User: A glutamate on an exposed strand of the target sits among aromatic and aliphatic side chains, and a 72-residue minibinder lies across it. The target is nicotinate-nucleotide adenylyltransferase from Flavobacteriaceae, possibly just one domain.

Target sequence: MRTLLILGVTAFICSFTTAQQLYRAPSTVDLKLITVRPLNISYVHSVVDERMPEAVTKLENKAARYNITENPIYDGNFEAYEVIFSQNNGTIIATYDQHGKIIQTSERFKNITLPAFIRNKIHSENPGWTIHSDLYLVSYFGNKEVKKVCKIQIRKDGMRKNLKIEI

Starting binder: MNEKFVEELLEFMDELEEEGKVVAISEEEVDEETGVYIFIMAFRGGIPIEEIRERLEEIMERVDEEELEEEE

Here is the predicted structure of the unmutated complex.
Amino acid sequence: MRTLLILGVTAFICSFTTAQQLYRAPSTVDLKLITVRPLNISYVHSVVDERMPEAVTKLENKAARYNITENPIYDGNFEAYEVIFSQNNGTIIATYDQHGKIIQTSERFKNITLPAFIRNKIHSENPGWTIHSDLYLVSYFGNKEVKKVCKIQIRKDGMRKNLKIEI
Amino acid sequence: MNEKFVEELLEFMDELEEEGKVVAISEEEVDEETGVYIFIMAFRGGIPIEEIRERLEEIMERVDEEELEEEE
Repeated sequence: MRTLLILGVTAFICSFTTAQQLYRAPSTVDLKLITVRPLNISYVHSVVDERMPEAVTKLENKAARYNITENPIYDGNFEAYEVIFSQNNGTIIATYDQHGKIIQTSERFKNITLPAFIRNKIHSENPGWTIHSDLYLVSYFGNKEVKKVCKIQIRKDGMRKNLKIEI
Repeated sequence: MNEKFVEELLEFMDELEEEGKVVAISEEEVDEETGVYIFIMAFRGGIPIEEIRERLEEIMERVDEEELEEEE
């Protein structure tokens, strides 16, 4: 394991933690199983929306599960890490603290499959117009409300409108 | 992969490195199935992270606006 190679001395710690987590019997249900949750549970709860398409939620979950402490450049003395996750139609810029906790993100996703509640709102308010393009924006800051916005361009007979829908 | 964003990102990272603001940079391709690239910058205390972040957001915003205009 890359981390075990780096953390040879800390192998006791990893083994100890793993043994604690693995030995719990789920059927006797204790809230202790909850402690196995992803490191960035607050980010996931604030940001991930199951109504959004898989391309969005997969990248957000990848950021939530990314472990900066296992990257070769990791040094516990660095104050912050800016980590950019980039793919064809989406980008997440995430600020991790020295422990690997996400403290802020800015996310932009282009031309996603808009959820039905957004499409229905657009069509009811703009009969005869068609959706041309969209941009889904997310701003997360750890101790503040998340902001989610869809910017949509709709078109009809050579005319265009730009819409902004806050989620 | 958003090639325009990556090009501008790499130029900005070079600028930060030249100015001595970034102490370590890493670039990884994480998953060919998803096509996700990961770029990492590490910073010491005293570096104006908020300014750097605002610049990253400006780059991202500009590139997305240009690409939306291309869909005619």

How does the binder sit?

Advisor: Its second strand pairs with the target strand carrying that glutamate, Glu82, and its two helices lie over the neighbouring sheet. All structures and effects here are computed predictions, with no experimental confirmation. Each step makes substitutions in the binder and is compared with the reference, the best design so far.

User: What about Met1 to Ile with Phe43 to Leu? The Met1 backbone hydrogen-bonds to target Asn88, and Phe43 pairs with target Glu79 and Ala80 while lying against Glu82.

Advisor: Predicted affinity falls. Ile1 rests on target Ser86, and Leu43 keeps the backbone pairing but leaves Glu82. The lost ring surface may matter, though either substitution could be responsible.

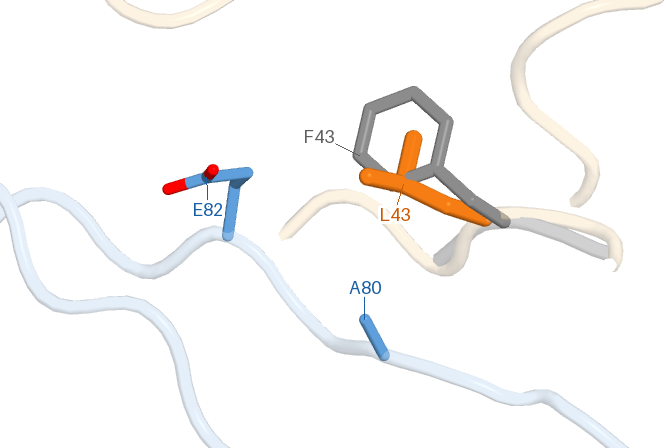
Phe43 to Leu beside target Ala80 and Glu82, with the old side chain gray, the new one orange and target residues blue. Each close-up shows one of several predicted models, with close polar atoms joined by dashes; some don't hold up in repeat predictions, and the text doesn't count them.

User: And Met1 to Thr with Gly45 to Phe? Their backbones bond to target Asn88 and Glu79, respectively.

Advisor: The pair is predicted to be harmless, without displacing the reference. Thr1 only grazes the target, Phe45 leans on Glu79, and binder Asn2 picks up bonds to Ser86 and Gln87. These peripheral contacts seem interchangeable.

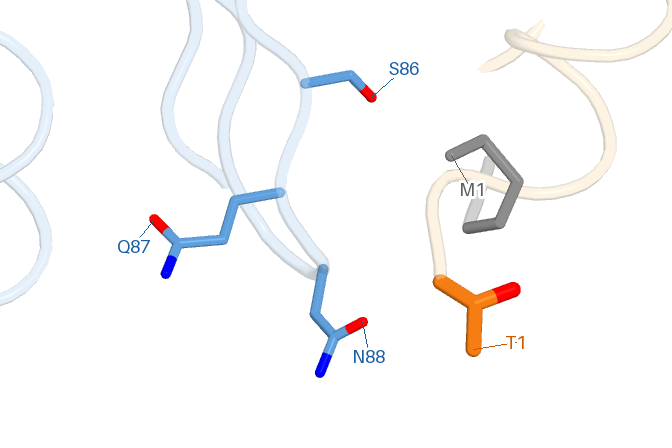
Met1 to Thr near target Ser86, Gln87 and Asn88.

User: Next is Phe43 to Tyr, over target Glu82, with Glu71 to Ile, whose backbone bonds to target His132.

Advisor: Predicted affinity decreases. Tyr43 keeps the packing and adds a hydrogen bond to Glu82, but Ile71 has no lasting contact and binder Val23 leaves target Phe78. The new bond apparently cannot offset the other changes.

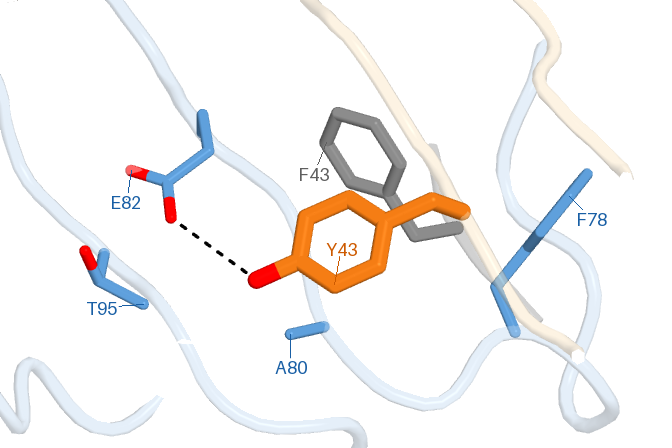
Phe43 to Tyr among target Phe78, Ala80, Glu82 and Thr95.

User: How about Asn2 to Tyr and Ile49 to His? Asn2 brushes target Gln87, Asn88 and Lys110, while Ile49 sits against Glu82.

Advisor: This step is predicted to be harmful. Tyr2 meets target Asn88, and His49 touches Ala80 instead of Glu82. A polar ring may suit that spot less well than an aliphatic chain.

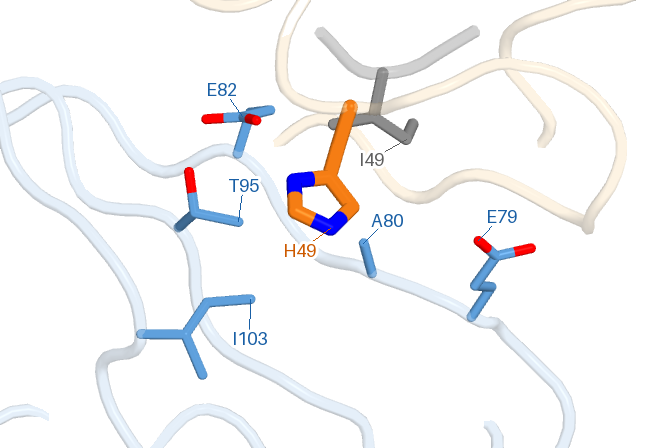
Ile49 to His near target Ala80, Glu82 and Ile103.

User: In the pairing strand, Tyr37 bonds through its backbone to target Ser86, and Ile38 covers Tyr66 and Phe85. What do Tyr37 to Ser and Ile38 to Leu do?

Advisor: Predicted affinity falls. Both positions keep their partners, so their contacts offer no explanation. Tyrosine and isoleucine favor strand conformations, and replacing them may loosen this one.

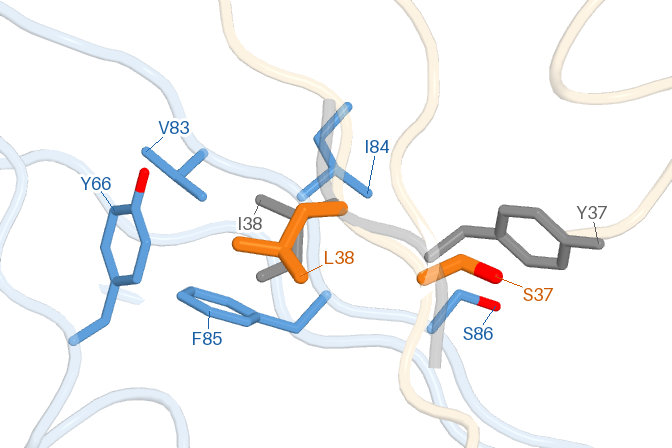
Tyr37 to Ser and Ile38 to Leu beside target Tyr66, Phe85 and Ser86.

User: What of Met41 to Arg with Glu72 to Met? Met41 pairs with the backbone of target Glu82, and Glu72 forms salt bridges with target Arg155 and Arg160.

Advisor: Predicted affinity falls sharply. Arg41 keeps the pairing but makes no salt bridge to Glu82, Met72 cannot replace the lost bridges, and the binder shifts. Both an unpaired charge and a detached tail could contribute.

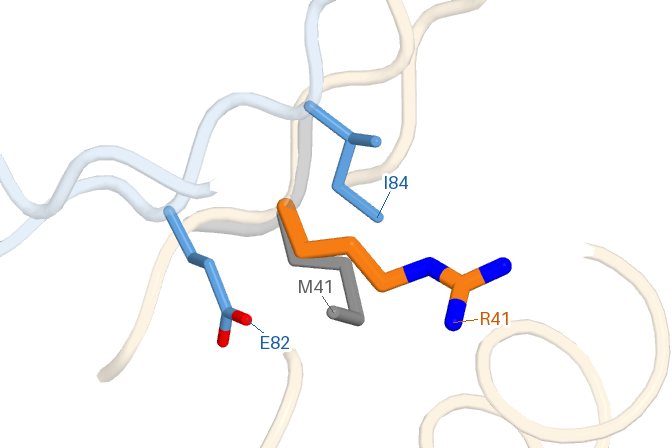
Met41 to Arg beside target Glu82 and Ile84.

User: Consider Phe5 to Glu and Phe39 to Tyr. Both rings touch target Ile84; Phe5 also reaches Thr91, and Phe39 pairs with the Ile84 backbone.

Advisor: Predicted affinity is essentially unchanged, so the reference stays. Tyr39 preserves its contacts, while Glu5 forms a salt bridge with target Lys110, perhaps compensating for the lost packing.

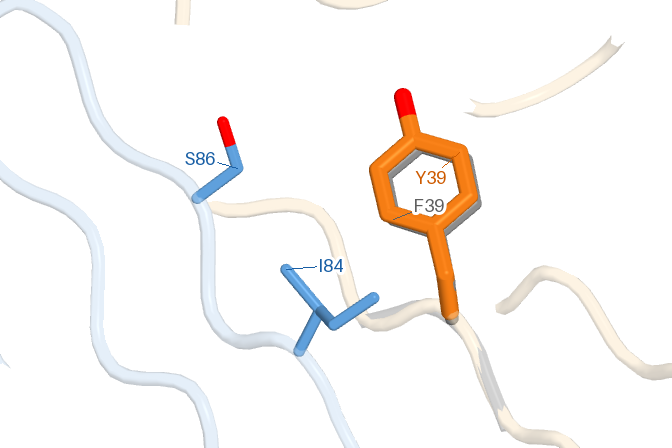
Phe39 to Tyr beside target Ile84 and Ser86.

User: And Met60 to Tyr with Glu72 to Tyr? Met60 spans target Thr91, Ile93, Ser106 and Arg108, and Glu72 holds the two distant arginines.

Advisor: The combination is predicted to be harmful. Tyr60 hydrogen-bonds to Thr91 but leaves Ile93 and Ser106, and Tyr72 comes away from the target. Losing the tail's salt bridges is again a plausible cost.

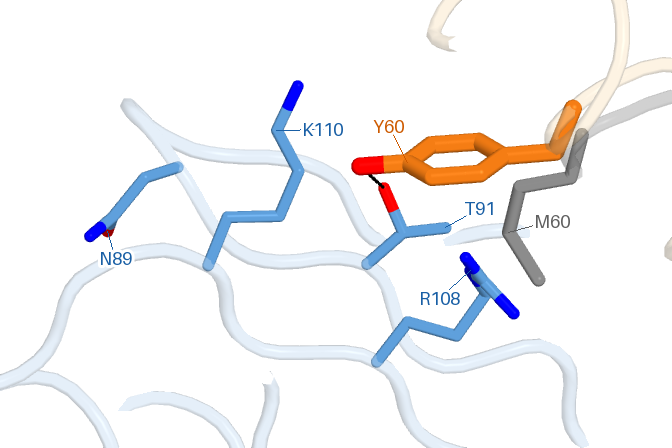
Met60 to Tyr near target Thr91, Arg108 and Lys110, with the old binder laid onto the new pose.

User: What if Phe43 to Leu, over target Glu82, comes with Glu57 to Lys? Glu57 hydrogen-bonds to target Ser106.

Advisor: Predicted affinity decreases. Leu43 again leaves Glu82, and Lys57 touches Ser106 without bonding. Since both steps containing Leu43 fare worse, leucine is probably a poor fit here.

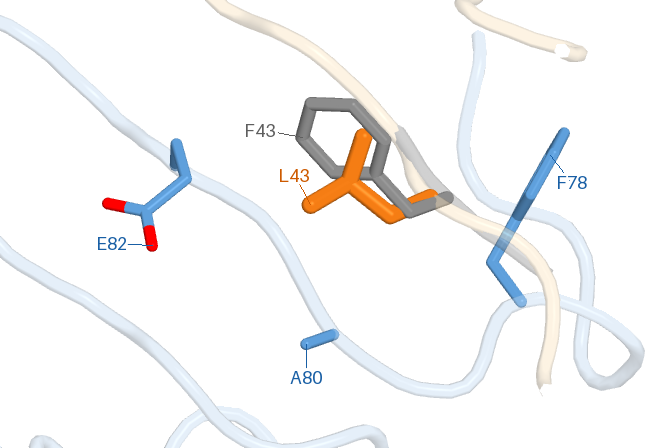
Phe43 to Leu near target Phe78, Ala80 and Glu82, with the old binder laid onto the new pose.

User: Then Leu9 to Glu and Phe43 to His? Leu9 rests on target Ile84, and Phe43 on Glu82.

Advisor: Here predicted affinity falls. Glu9 lands near the like-charged Glu82, His43 packs against Ala80 instead, and the binder moves. Repulsion and lost hydrophobic cover are likely causes.

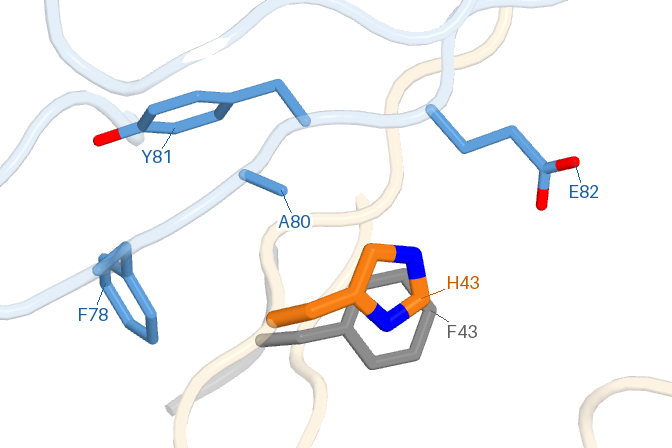
Phe43 to His among target Phe78, Ala80, Tyr81 and Glu82.

User: Take Glu17 to Leu, Ile25 to Ala, Ile40 to Val and Met60 to Arg together. Glu17 has no stable contact, and Ile25 skims target Ile73. Ile40 touches target Tyr66, Ile68, Asn71, Ile73 and Val83, while Met60 spans Thr91, Ile93, Ser106 and Arg108.

Advisor: Predicted affinity rises, and this design becomes the reference. Leu17 and Ala25 contribute little directly. Val40 sits on Ile73 and Val83, and binder Ser26 now bonds to target Asn71. Arg60 hydrogen-bonds to Thr91 and lies along Arg108, despite the nearby positive Lys110. The smaller valine may let the strands settle together, but no single substitution can be credited.

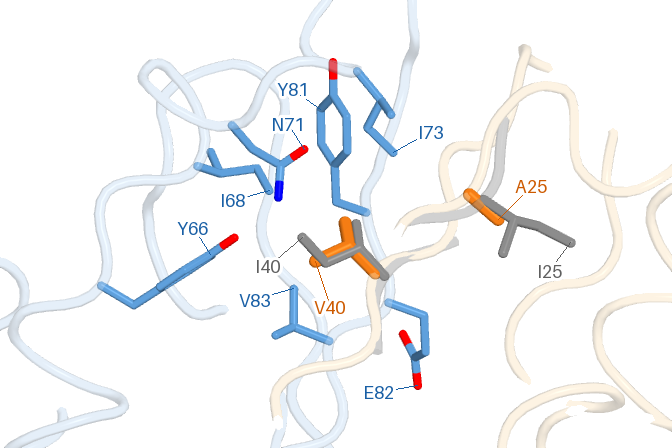
Ile40 to Val and Ile25 to Ala near target Ile68, Asn71, Ile73 and Val83.

User: What about Glu29 to Leu with Arg53 to His? Glu29 is clear of the target. Arg53 forms a salt bridge with target Glu82, touches Gln104, and bonds to Thr95, Ser106 and the Ile93 backbone.

Advisor: The step is predicted to be helpful, and both substitutions enter the reference. Leu29 makes no contact. His53 hydrogen-bonds to Glu82, Thr95 and Ser106 and packs against Ile93, Gln104 and Thr105. A compact polar ring seems to fill this site more snugly than arginine.

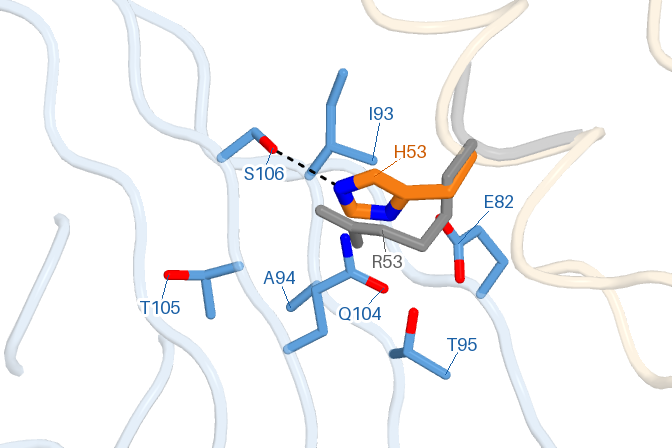
Arg53 to His among target Glu82, Ile93, Thr95 and Ser106, with the old binder laid onto the new pose.

User: And Leu29 to His with Gly35 to Glu? Leu29 is off the interface, and Gly35 grazes target Ser86 and Gln87.

Advisor: The predicted effect is neutral, and the reference stands. Neither new side chain engages the target much. Tolerance at position 29 suggests that His53 drives the preceding gain.

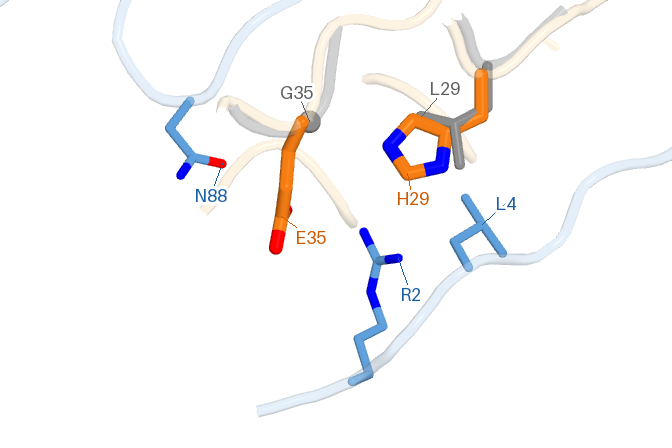
Gly35 to Glu and Leu29 to His, with target Arg2, Leu4 and Asn88.

User: Now Ala25 to Val and His53 to Arg. Ala25 skims target Val9 and Ile73, while His53 bonds to Glu82, Thr95 and Ser106.

Advisor: Predicted affinity decreases. Val25 stays marginal. Arg53 regains the salt bridge but loses the Ser106 bond and the packing against Ile93 and Thr105. Close fit appears to count for more than charge here, although Val25 may contribute.

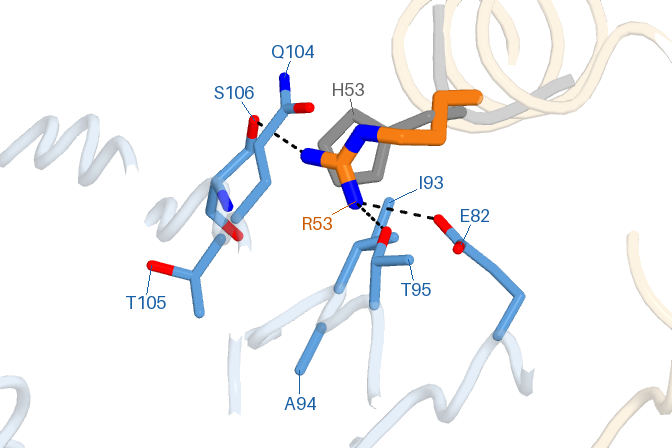
His53 to Arg among target Glu82, Ile93, Thr95 and Ser106.

User: How do Val36 to Phe and Phe39 to His fare? Val36 touches target Leu59 and Lys62, and Phe39 pairs with and covers Ile84.

Advisor: Predicted affinity increases, making this the reference. Phe36 keeps its partners and also reaches target Phe85 and Gln87, while His39 retains the Ile84 contacts. The larger ring probably fills the space between target helix and strand, though its effect is not isolated.

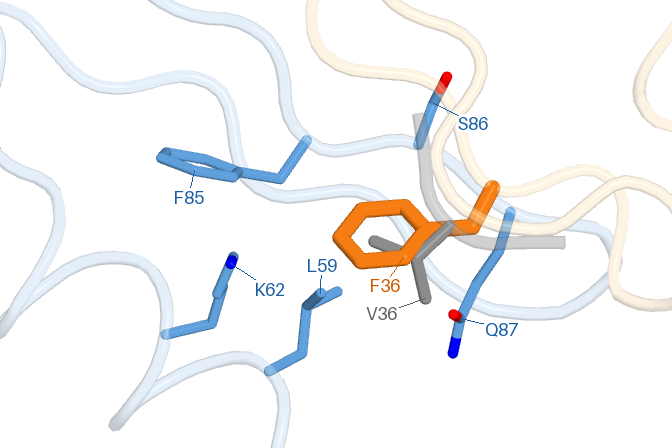
Val36 to Phe among target Leu59, Lys62, Phe85 and Gln87.

User: What about Asn2 to Thr, Leu56 to Gln, Arg60 to Leu and Glu61 to Gln? Asn2 touches target Ser86 and Gln87, and Leu56 covers Glu82, Ile84 and Ile93. Arg60 bonds to Thr91 and, like Glu61, lies against Arg108.

Advisor: Predicted affinity decreases steeply. Thr2 and Gln61 lose contact, Gln56 bonds to Glu82 but leaves Ile84, and Leu60 keeps only Arg108. The binder shifts, plausibly because its second helix loses several supports at once.

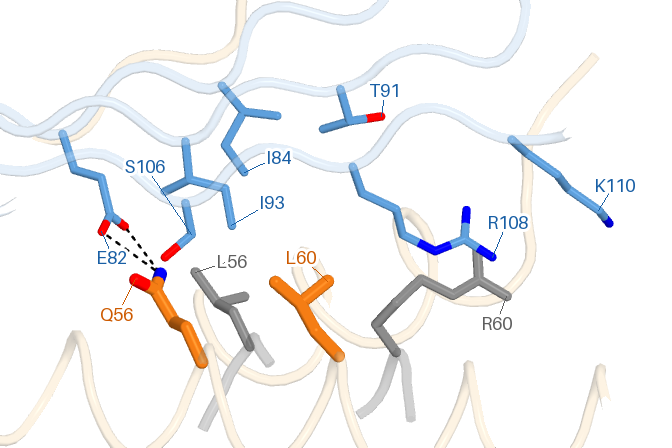
Arg60 to Leu and Leu56 to Gln near target Glu82, Ile84, Thr91 and Arg108.

User: And Val40 to Ala with Arg60 to Gly? Val40 nestles among target Ile68, Ile73, Tyr81 and Val83, and Arg60 contacts Thr91 and Arg108.

Advisor: This is predicted to be very harmful. Ala40 and Gly60 hardly reach the target. Alanine likely leaves a hydrophobic gap, and glycine may also weaken the helix.

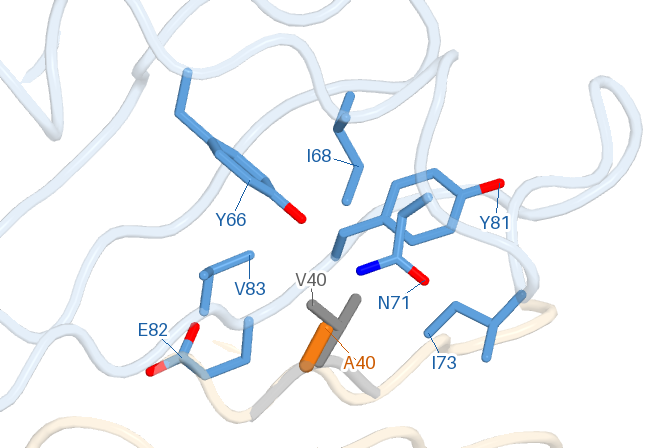
Val40 to Ala near target Ile68, Ile73, Tyr81 and Val83.

User: Which design is best overall?

Advisor: The one carrying Leu17, Ala25, Leu29, Phe36, His39, Val40, His53 and Arg60. Its predicted affinity is far above the starting binder's, and its interface is modelled with confidence.

Final binder: MNEKFVEELLEFMDELLEEGKVVAASEELVDEETGFYIHVMAFRGGIPIEEIHERLEEIRERVDEEELEEEE

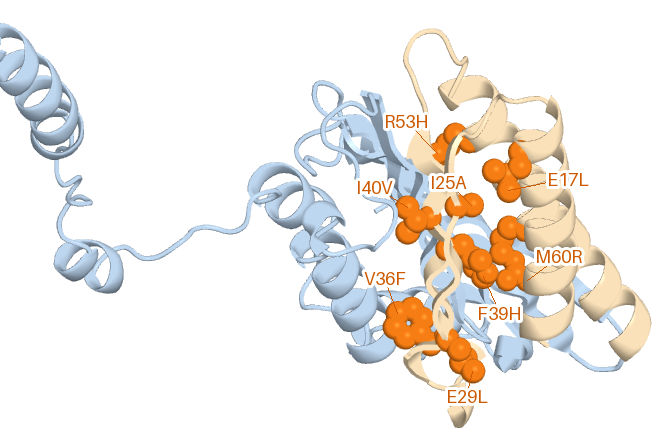
The final complex, with the target pale blue, the binder pale orange and side chains that differ from the start as orange spheres.

User: What does this target want from a binder?

Advisor: The predictions favor a strand paired along target Glu79 to Ser86, with a large aromatic at binder position 36, branched hydrophobics at 38 and 40, and phenylalanine at 43. Position 39 accepts several kinds of ring over target Ile84.

In the second helix, they favor histidine at 53 between target Glu82 and Ser106, leucine at 56 over Ile84 and Ile93, and arginine at 60 reaching Thr91 and Arg108. The better designs also retain binder Glu57 beside target Ser106 and acidic residues at 64, 67 and 72 facing target arginines and Lys110.

They disfavor very small side chains at 40 and 60, replacing Phe43, an acid at 9 near target Glu82, and removing the charge at 72. Because the substitutions come in groups, each preference remains an inference.